User: A lone histidine sits among arginines at one end of the site on my target, a four helix bundle protein from Bacteroidota.

Target: MSERRNIFTHRQIRRSSRSANICTIEAYRKRRFPNHFVSKLTDVDMENSETQGWLEFSLACNYINNEVYDKLHSLSDEIGRLVQYMIDNPGKFGAGQ

Starting binder: MEKIELSEENRKVLERLLELTEEEIEEIIKNPEFKEEKIEDLLDVYEDLIEIKEIIKEIIEKN

Structure prediction before any mutation:
């Protein structure tokens, strides 16, 4: 029972982080189009937040320890801050041309 | 009761990419719910997060 939830939880974390990665690639490719850039970054923010939620769940269930949690969550936190800054300031990061 | 053993490759990845000490690795594998398949999933997550940061760095540096 707990083993199945542990496997399910890790699959969800991986799925959300992979989706965040794909959306980041799309934001990069669409950065000269501000509306598309922001739209894809908003998707990155959503998937990154989901990854954090599953990490918190995994720690609470003892599927991962504090060291693994801290490492992955701090990476996700940094990403979230950078993504939000880019959403709020798309003209600074679009190519302009 | 079988003890979960890390492959040498996965142990090296834990030490190098996640910057975990040997003591931290041993605490992870002592967890009775731990499985080596979960390490591969967590490493996939780590690699995704690193790649995201690299792409963001390129966006920032190009502008």
């Amino acid at each position: 029972m707990s083993e199945r939830r542990n496997i399910f939880t890790h699959r969800q974390i991986r799925r959300s982080s992979r989706s965040a990665n794909i959306c980041t690639i799309e934001a990069y490719r669409k950065r000269r189009f501000p509306n598309h850039f922001v739209s894809k970054l908003t998707d990155v923010d959503m998937e990154n937040s989901e990854t954090q939620g599953w990490l918190e769940f995994s720690l609470a269930c003892n599927y991962i320890n504090n060291e693994v949690y801290d490492k992955l969550h701090s990476l996700s936190d940094e990403i979230g801050r950078l993504v939000q800054y880019m959403i709020d300031n798309p003209g600074k990061f679009g190519a302009g041309q | 009761m079988e003890k979960i053993e890390l492959s040498e490759e996965n142990r090296k990845v834990l030490e190098r990419l996640l910057e975990l000490t040997e003591e931290e690795i041993e605490e992870i594998i002592k967890n009775p719910e731990f499985k080596e398949e979960k390490i591969e999933d967590l490493l996939d997550v780590y690699e995704d997060l690193i790649e995201i940061k690299e792409i963001i760095k390129e966006i920032i540096e190009k502008n």

Reply: That is target H10, near R11 and R14. The binder's third helix runs from there to a hydrophobic patch around target Y28 and F93. All structures and binding effects here are computed estimates awaiting experimental confirmation.

User: The starting binder is our template. Its terminal N63 hydrogen-bonds to target F93's backbone. Does N to Q at position 63 gain or lose affinity?

Reply: Neither; predicted affinity holds. Glutamine loses that bond but rests against target K92 and F93, perhaps compensating.

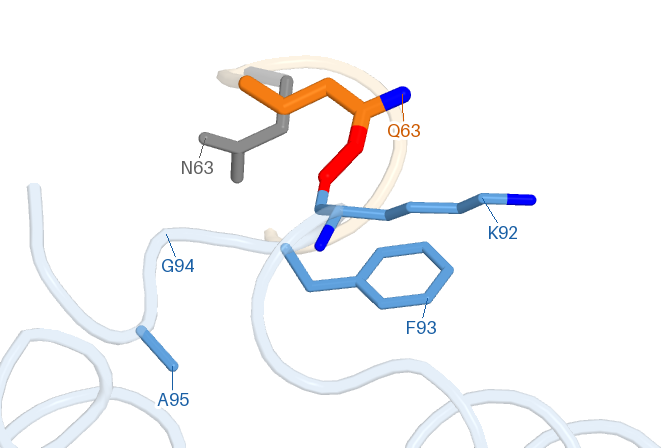
N to Q at position 63 near target K92 and F93, with the old side chain gray, the new orange and target residues blue. The close-ups each come from a single predicted structure, whose polar contacts are dashed; only those that persist from model to model count as bonds in the text.

User: Loop residue E33 makes a backbone hydrogen bond with target N6; I56 touches target L82 and M86. Is E to G at 33 with I to L at 56 tighter or looser?

Reply: Neither, as modelled. Leucine adds target T24, I79 and V83, while glycine makes little contact. The template stays.

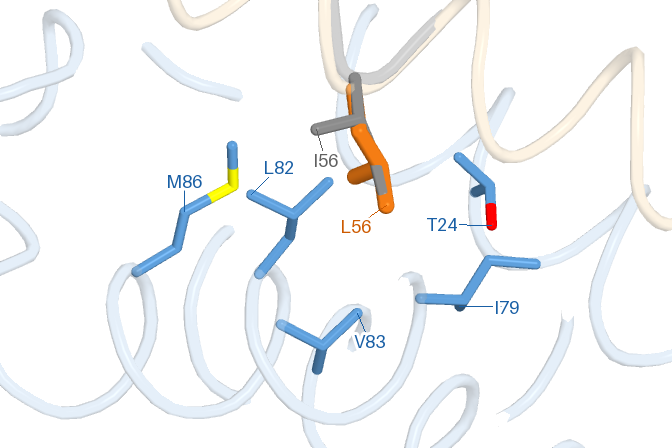
I to L at 56, near target L82, V83 and M86.

User: Binder L18 contacts target K71, K35 pairs with target E3, Y46 touches target L72 and L75, and D48 hydrogen-bonds to target S17 and N21. Should a variant with L to Q at 18, K to R at 35, Y to F at 46 and D to I at 48 bind worse?

Reply: Yes, far worse in prediction, with no reliable placement. Losing aspartate's hydrogen bonds may contribute.

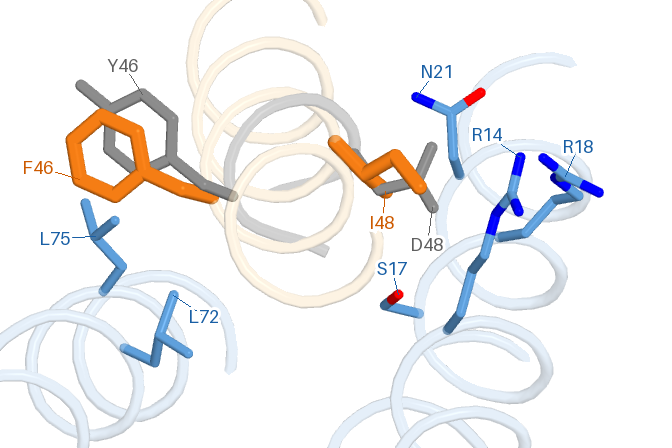
D to I at 48 and Y to F at 46, near target S17, N21 and L75.

User: Binder D44 pairs with target R14, E51 hydrogen-bonds to target N21, and I52 nestles among target A20, N21, T24 and I79. Say whether L to K at 18, D to E at 44, E to K at 51 and I to N at 52 together raise binding.

Reply: They don't; predicted binding falls steeply. No dependable structure shows why.

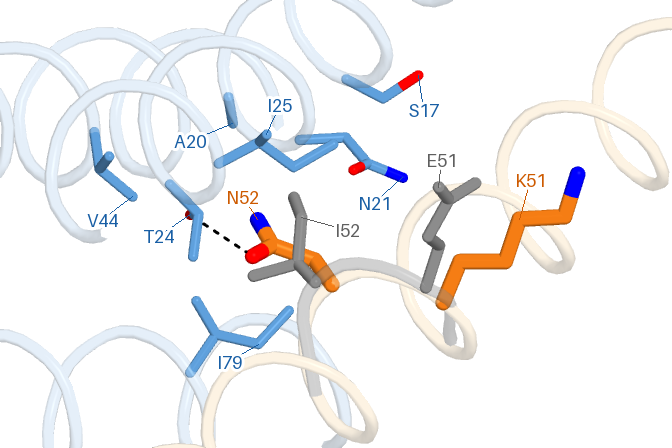
I to N at 52 and E to K at 51, near target N21 and T24.

User: I'm worried E to K at 51 alone, beside target N21, might wreck binding. Should I be?

Reply: No, predicted binding is about unchanged. Lysine only grazes N21, so that hydrogen bond seems dispensable.

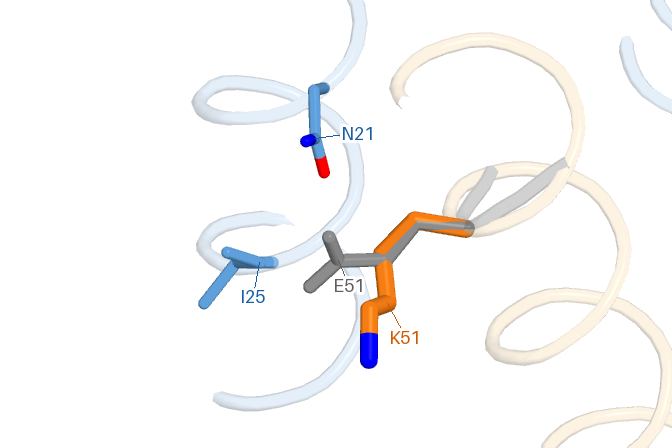
E to K at 51, near target N21 and I25.

User: Binder K38 touches target N6 and H10, K53 pairs with target E78, and I59 meets target Y28, F37, M86 and F93. Does combining K to L at 38, Y to F at 46, K to Y at 53 and I to L at 59 gain or lose affinity?

Reply: It loses heavily in prediction, leaving the placement uncertain. Removing the E78 salt bridge is one possible cause.

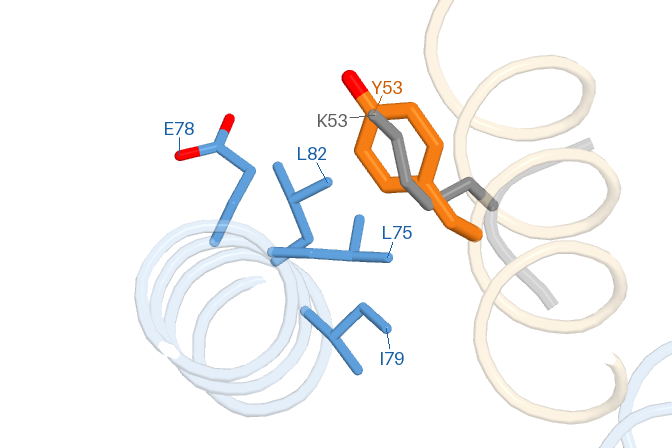
K to Y at 53, near target L75 and E78.

User: Take L to F at 18, K to T at 35, K to V at 38 and D to E at 44, where the old residues meet target K71, E3, H10 and R14 respectively. Tighter or looser?

Reply: Tighter, as predicted, and this variant becomes the template. From the first helix, F18 lies against target V68, K71 and L72. The longer E44 pairs with both target R14 and R18. V38 keeps the H10 contact, while T35 gives up the salt bridge. Added burial and charge pairing probably help, though no substitution is isolated.

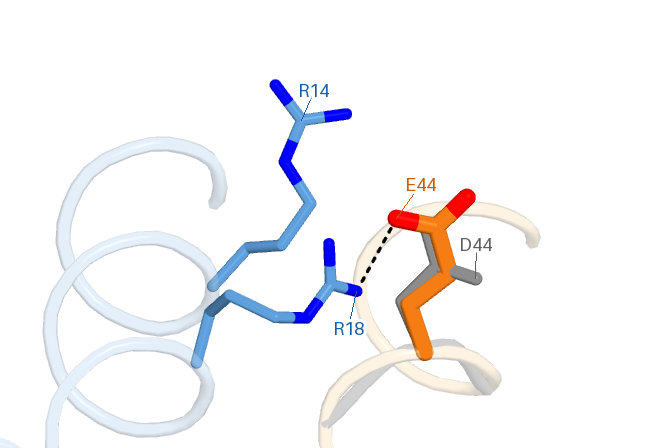
D to E at 44, near target R14 and R18.

User: Should I to V at 59, in the target's hydrophobic patch, bind worse?

Reply: No, it is expected to match the template. Valine keeps target Y28 and F93, which apparently suffice.

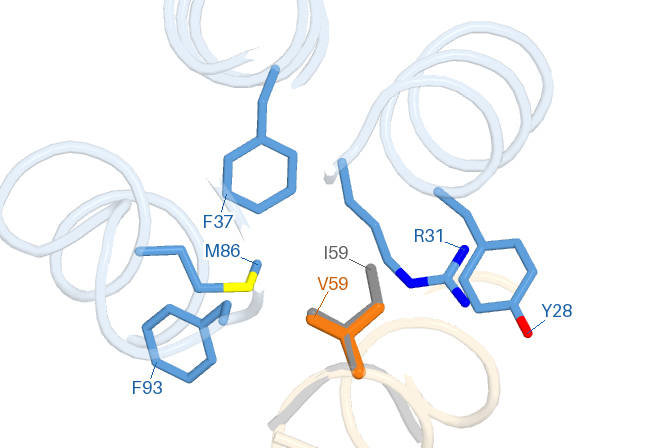
I to V at 59, near target Y28, F37, M86 and F93.

User: Binder E37 pairs with target R11, and L42 touches target H10. Say whether E to R at 37 with L to Y at 42 raises binding.

Reply: It doesn't; computed binding is flat. Tyrosine packs widely and hydrogen-bonds to target H10 and S58, but losing the salt bridge may offset that.

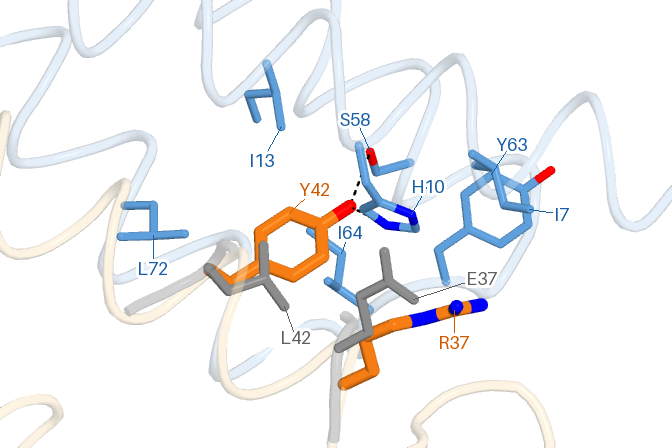
L to Y at 42 and E to R at 37, near target H10 and S58.

User: E24, in the binder's second helix, sits against the like-charged target E67. Should E to I at 24 worry me?

Reply: Yes, binding is predicted to worsen greatly. The binder shifts, I24 meets target L75, and binder F18 loses its packing. The new hydrophobic side chain may favor a poorer arrangement.

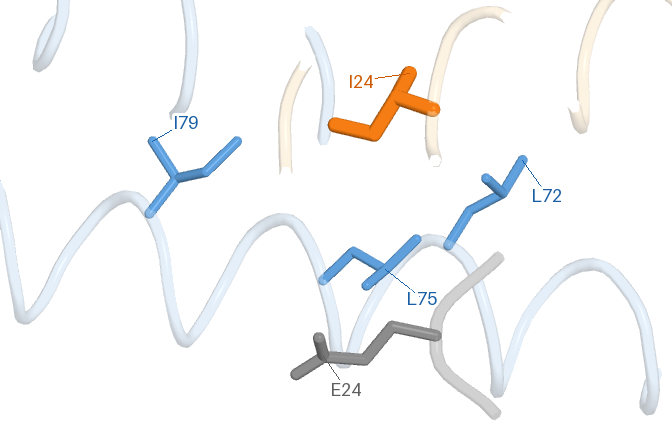
E to I at 24, near target L72, L75 and I79, with the old binder overlaid on the new pose.

User: Do E to F at 37 and I to Y at 59, facing target R11 and the hydrophobic patch respectively, gain or lose affinity?

Reply: They lose predicted affinity. Phenylalanine forfeits the salt bridge and only brushes target H10, while tyrosine adds target R31. Lost charge pairing or crowding could be responsible.

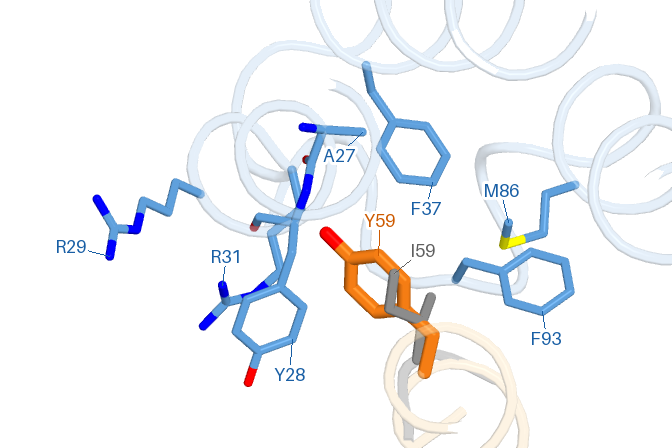
I to Y at 59, near target Y28, R31 and F93.

User: Binder loop residue F34 touches target I64 and V68, and E44 pairs with two arginines. Is F to Q at 34 with E to Q at 44 tighter or looser?

Reply: Neither, in prediction. Both salt bridges go, but Q34 hydrogen-bonds to target Y63's backbone and binder V38 packs more widely, possibly compensating.

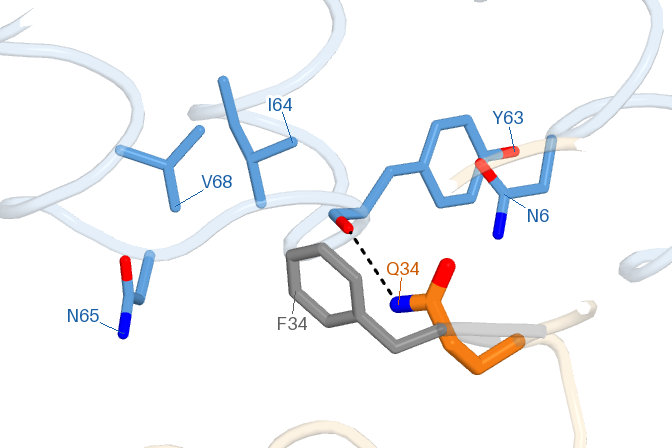
F to Q at 34, near target Y63, I64 and V68.

User: Should I to N at 52 alone, among target A20, N21, T24 and I79, bind worse?

Reply: No, it is modelled about level. Similar in size, asparagine hydrogen-bonds to T24, which may repay the lost hydrophobic contact.

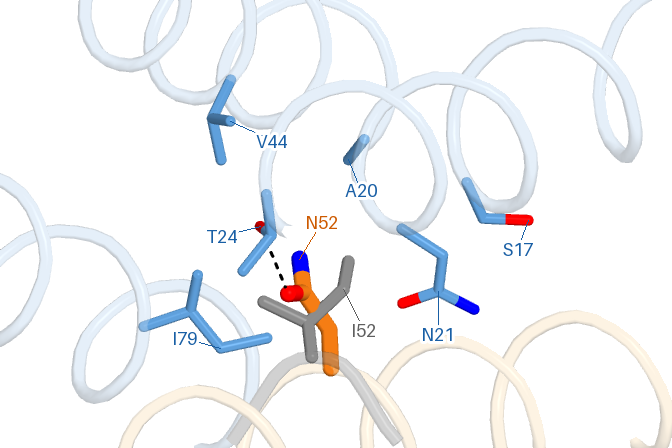
I to N at 52, near target N21, T24 and I79.

User: Now take F to Y at both 18 and 34, beside target V68, I to F at 52, beside target T24, and K to L at 53, beside target E78. Say whether this raises binding.

Reply: It doesn't; predicted binding drops sharply. Without a trustworthy pose, the cause is unresolved.

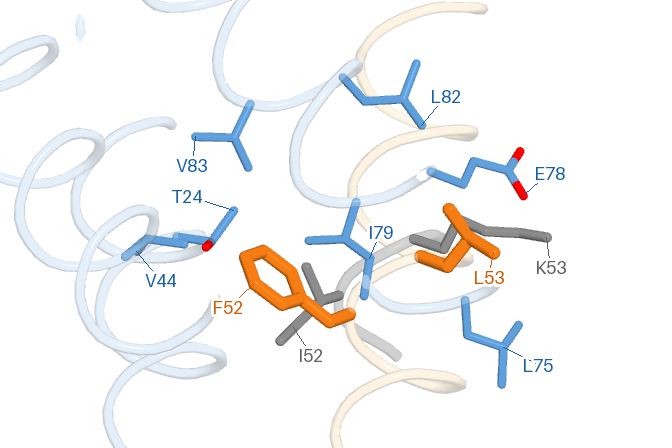
I to F at 52 and K to L at 53, near target T24, E78 and I79.

User: Binder Y46 leans on target L72 and L75. Might Y to L at 46 wreck binding?

Reply: No, it is predicted to enhance it, and becomes the template. Leucine touches target K71 and L72. Shedding the ring may ease the fit, though the contacts don't establish that.

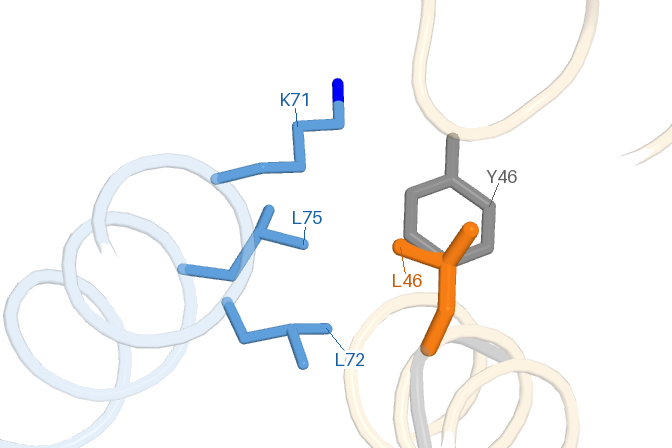
Y to L at 46, near target K71, L72 and L75.

User: Binder E33 bonds to target N6 and touches target Y63. Does E to G at 33, with that leucine changed too, L to R at 46, gain or lose affinity?

Reply: It gains predicted affinity, and both substitutions join the template. G33 keeps the backbone bond, R46 touches target L72, and binder E19 and L20 gain packing against target K71 and V68. Neighbors may settle better, but neither substitution earns sole credit.

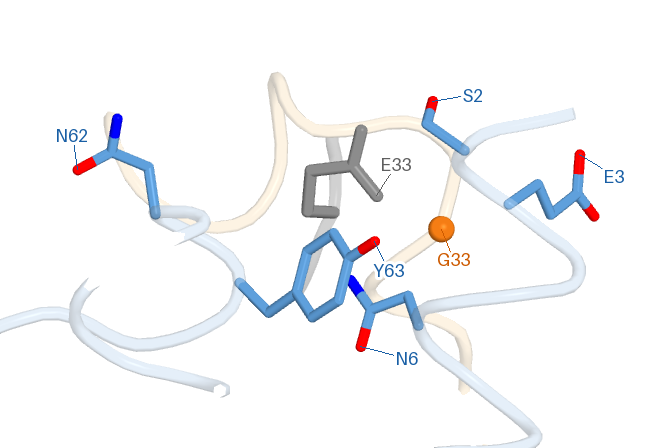
E to G at 33, near target N6 and Y63.

User: Binder N31 bonds to target N62's backbone, D48 engages target S17, R18 and N21, and I59 and I60 touch target F93. Should N to V at 31, D to Q at 48, I to M at 59 and I to Y at 60 together bind worse?

Reply: Yes, far worse as computed, and in a different pose. V31 meets target H10, Q48 target N21 and I22, and M59 target Y28, while Y60 finds no stable partner. Disrupting aspartate's network is again a suspect.

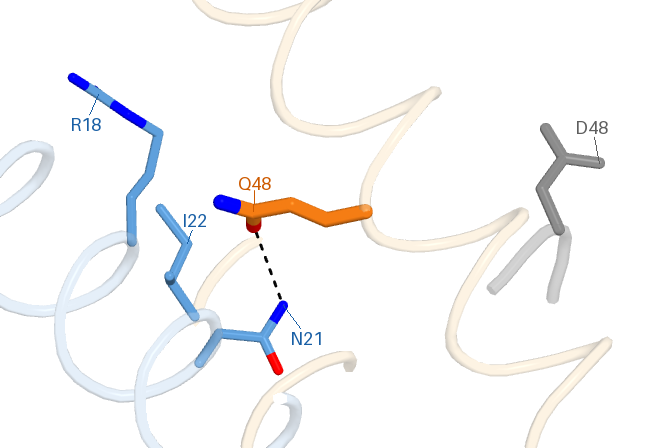
D to Q at 48, near target R18, N21 and I22, with the old binder overlaid on the new pose.

User: Say whether I to F at 52 alone, against target A20, N21, T24 and I79, raises binding.

Reply: It doesn't; predicted binding falls a long way. The ring reaches target V44, while binder V45 and D48 lose packing against target S17. Its bulk probably pries the helix away.

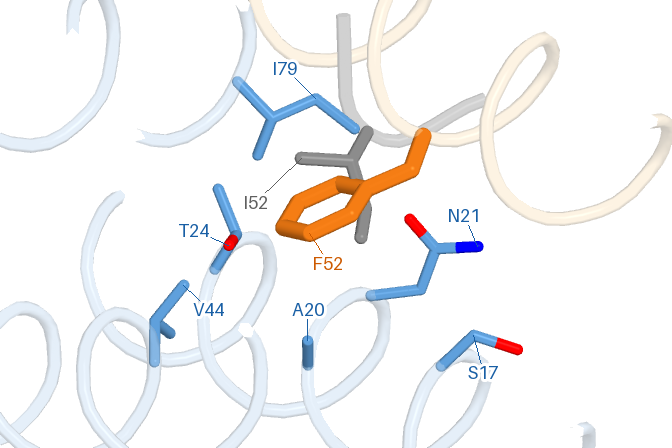
I to F at 52, near target A20, T24 and V44.

User: Which design comes out best?

Reply: The template carrying F18, G33, T35, V38, E44 and R46, predicted to bind far better than the start: MEKIELSEENRKVLERLFELTEEEIEEIIKNPGFTEEVIEDLLEVREDLIEIKEIIKEIIEKN

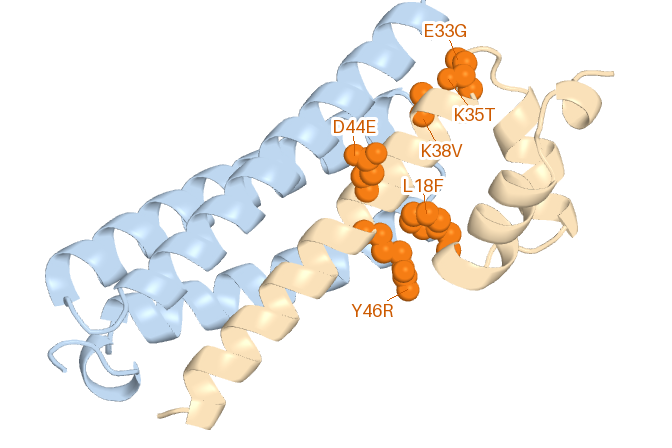
The final complex, target pale blue and binder pale orange, with changed side chains as orange spheres.

User: What does this target want from a binder?

Reply: The predictions favor a third helix with acids at 37, 41, 44 and 48 facing target R11, R14 and R18, although the charges at 37 and 44 can be traded for other contacts. Binder D48 and K53 look worth keeping, but are only changed alongside other substitutions.

They also favor aliphatic side chains at binder positions 45, 49, 52, 55, 56 and 59, leucine or arginine over tyrosine at 46, and probably phenylalanine at 18. Positions 51 and 63 tolerate the polar swaps tried, 52 accepts asparagine, and 59 accepts valine. They argue against a bulky ring at 52 and against isoleucine at 24, even though it removes a like-charge pair.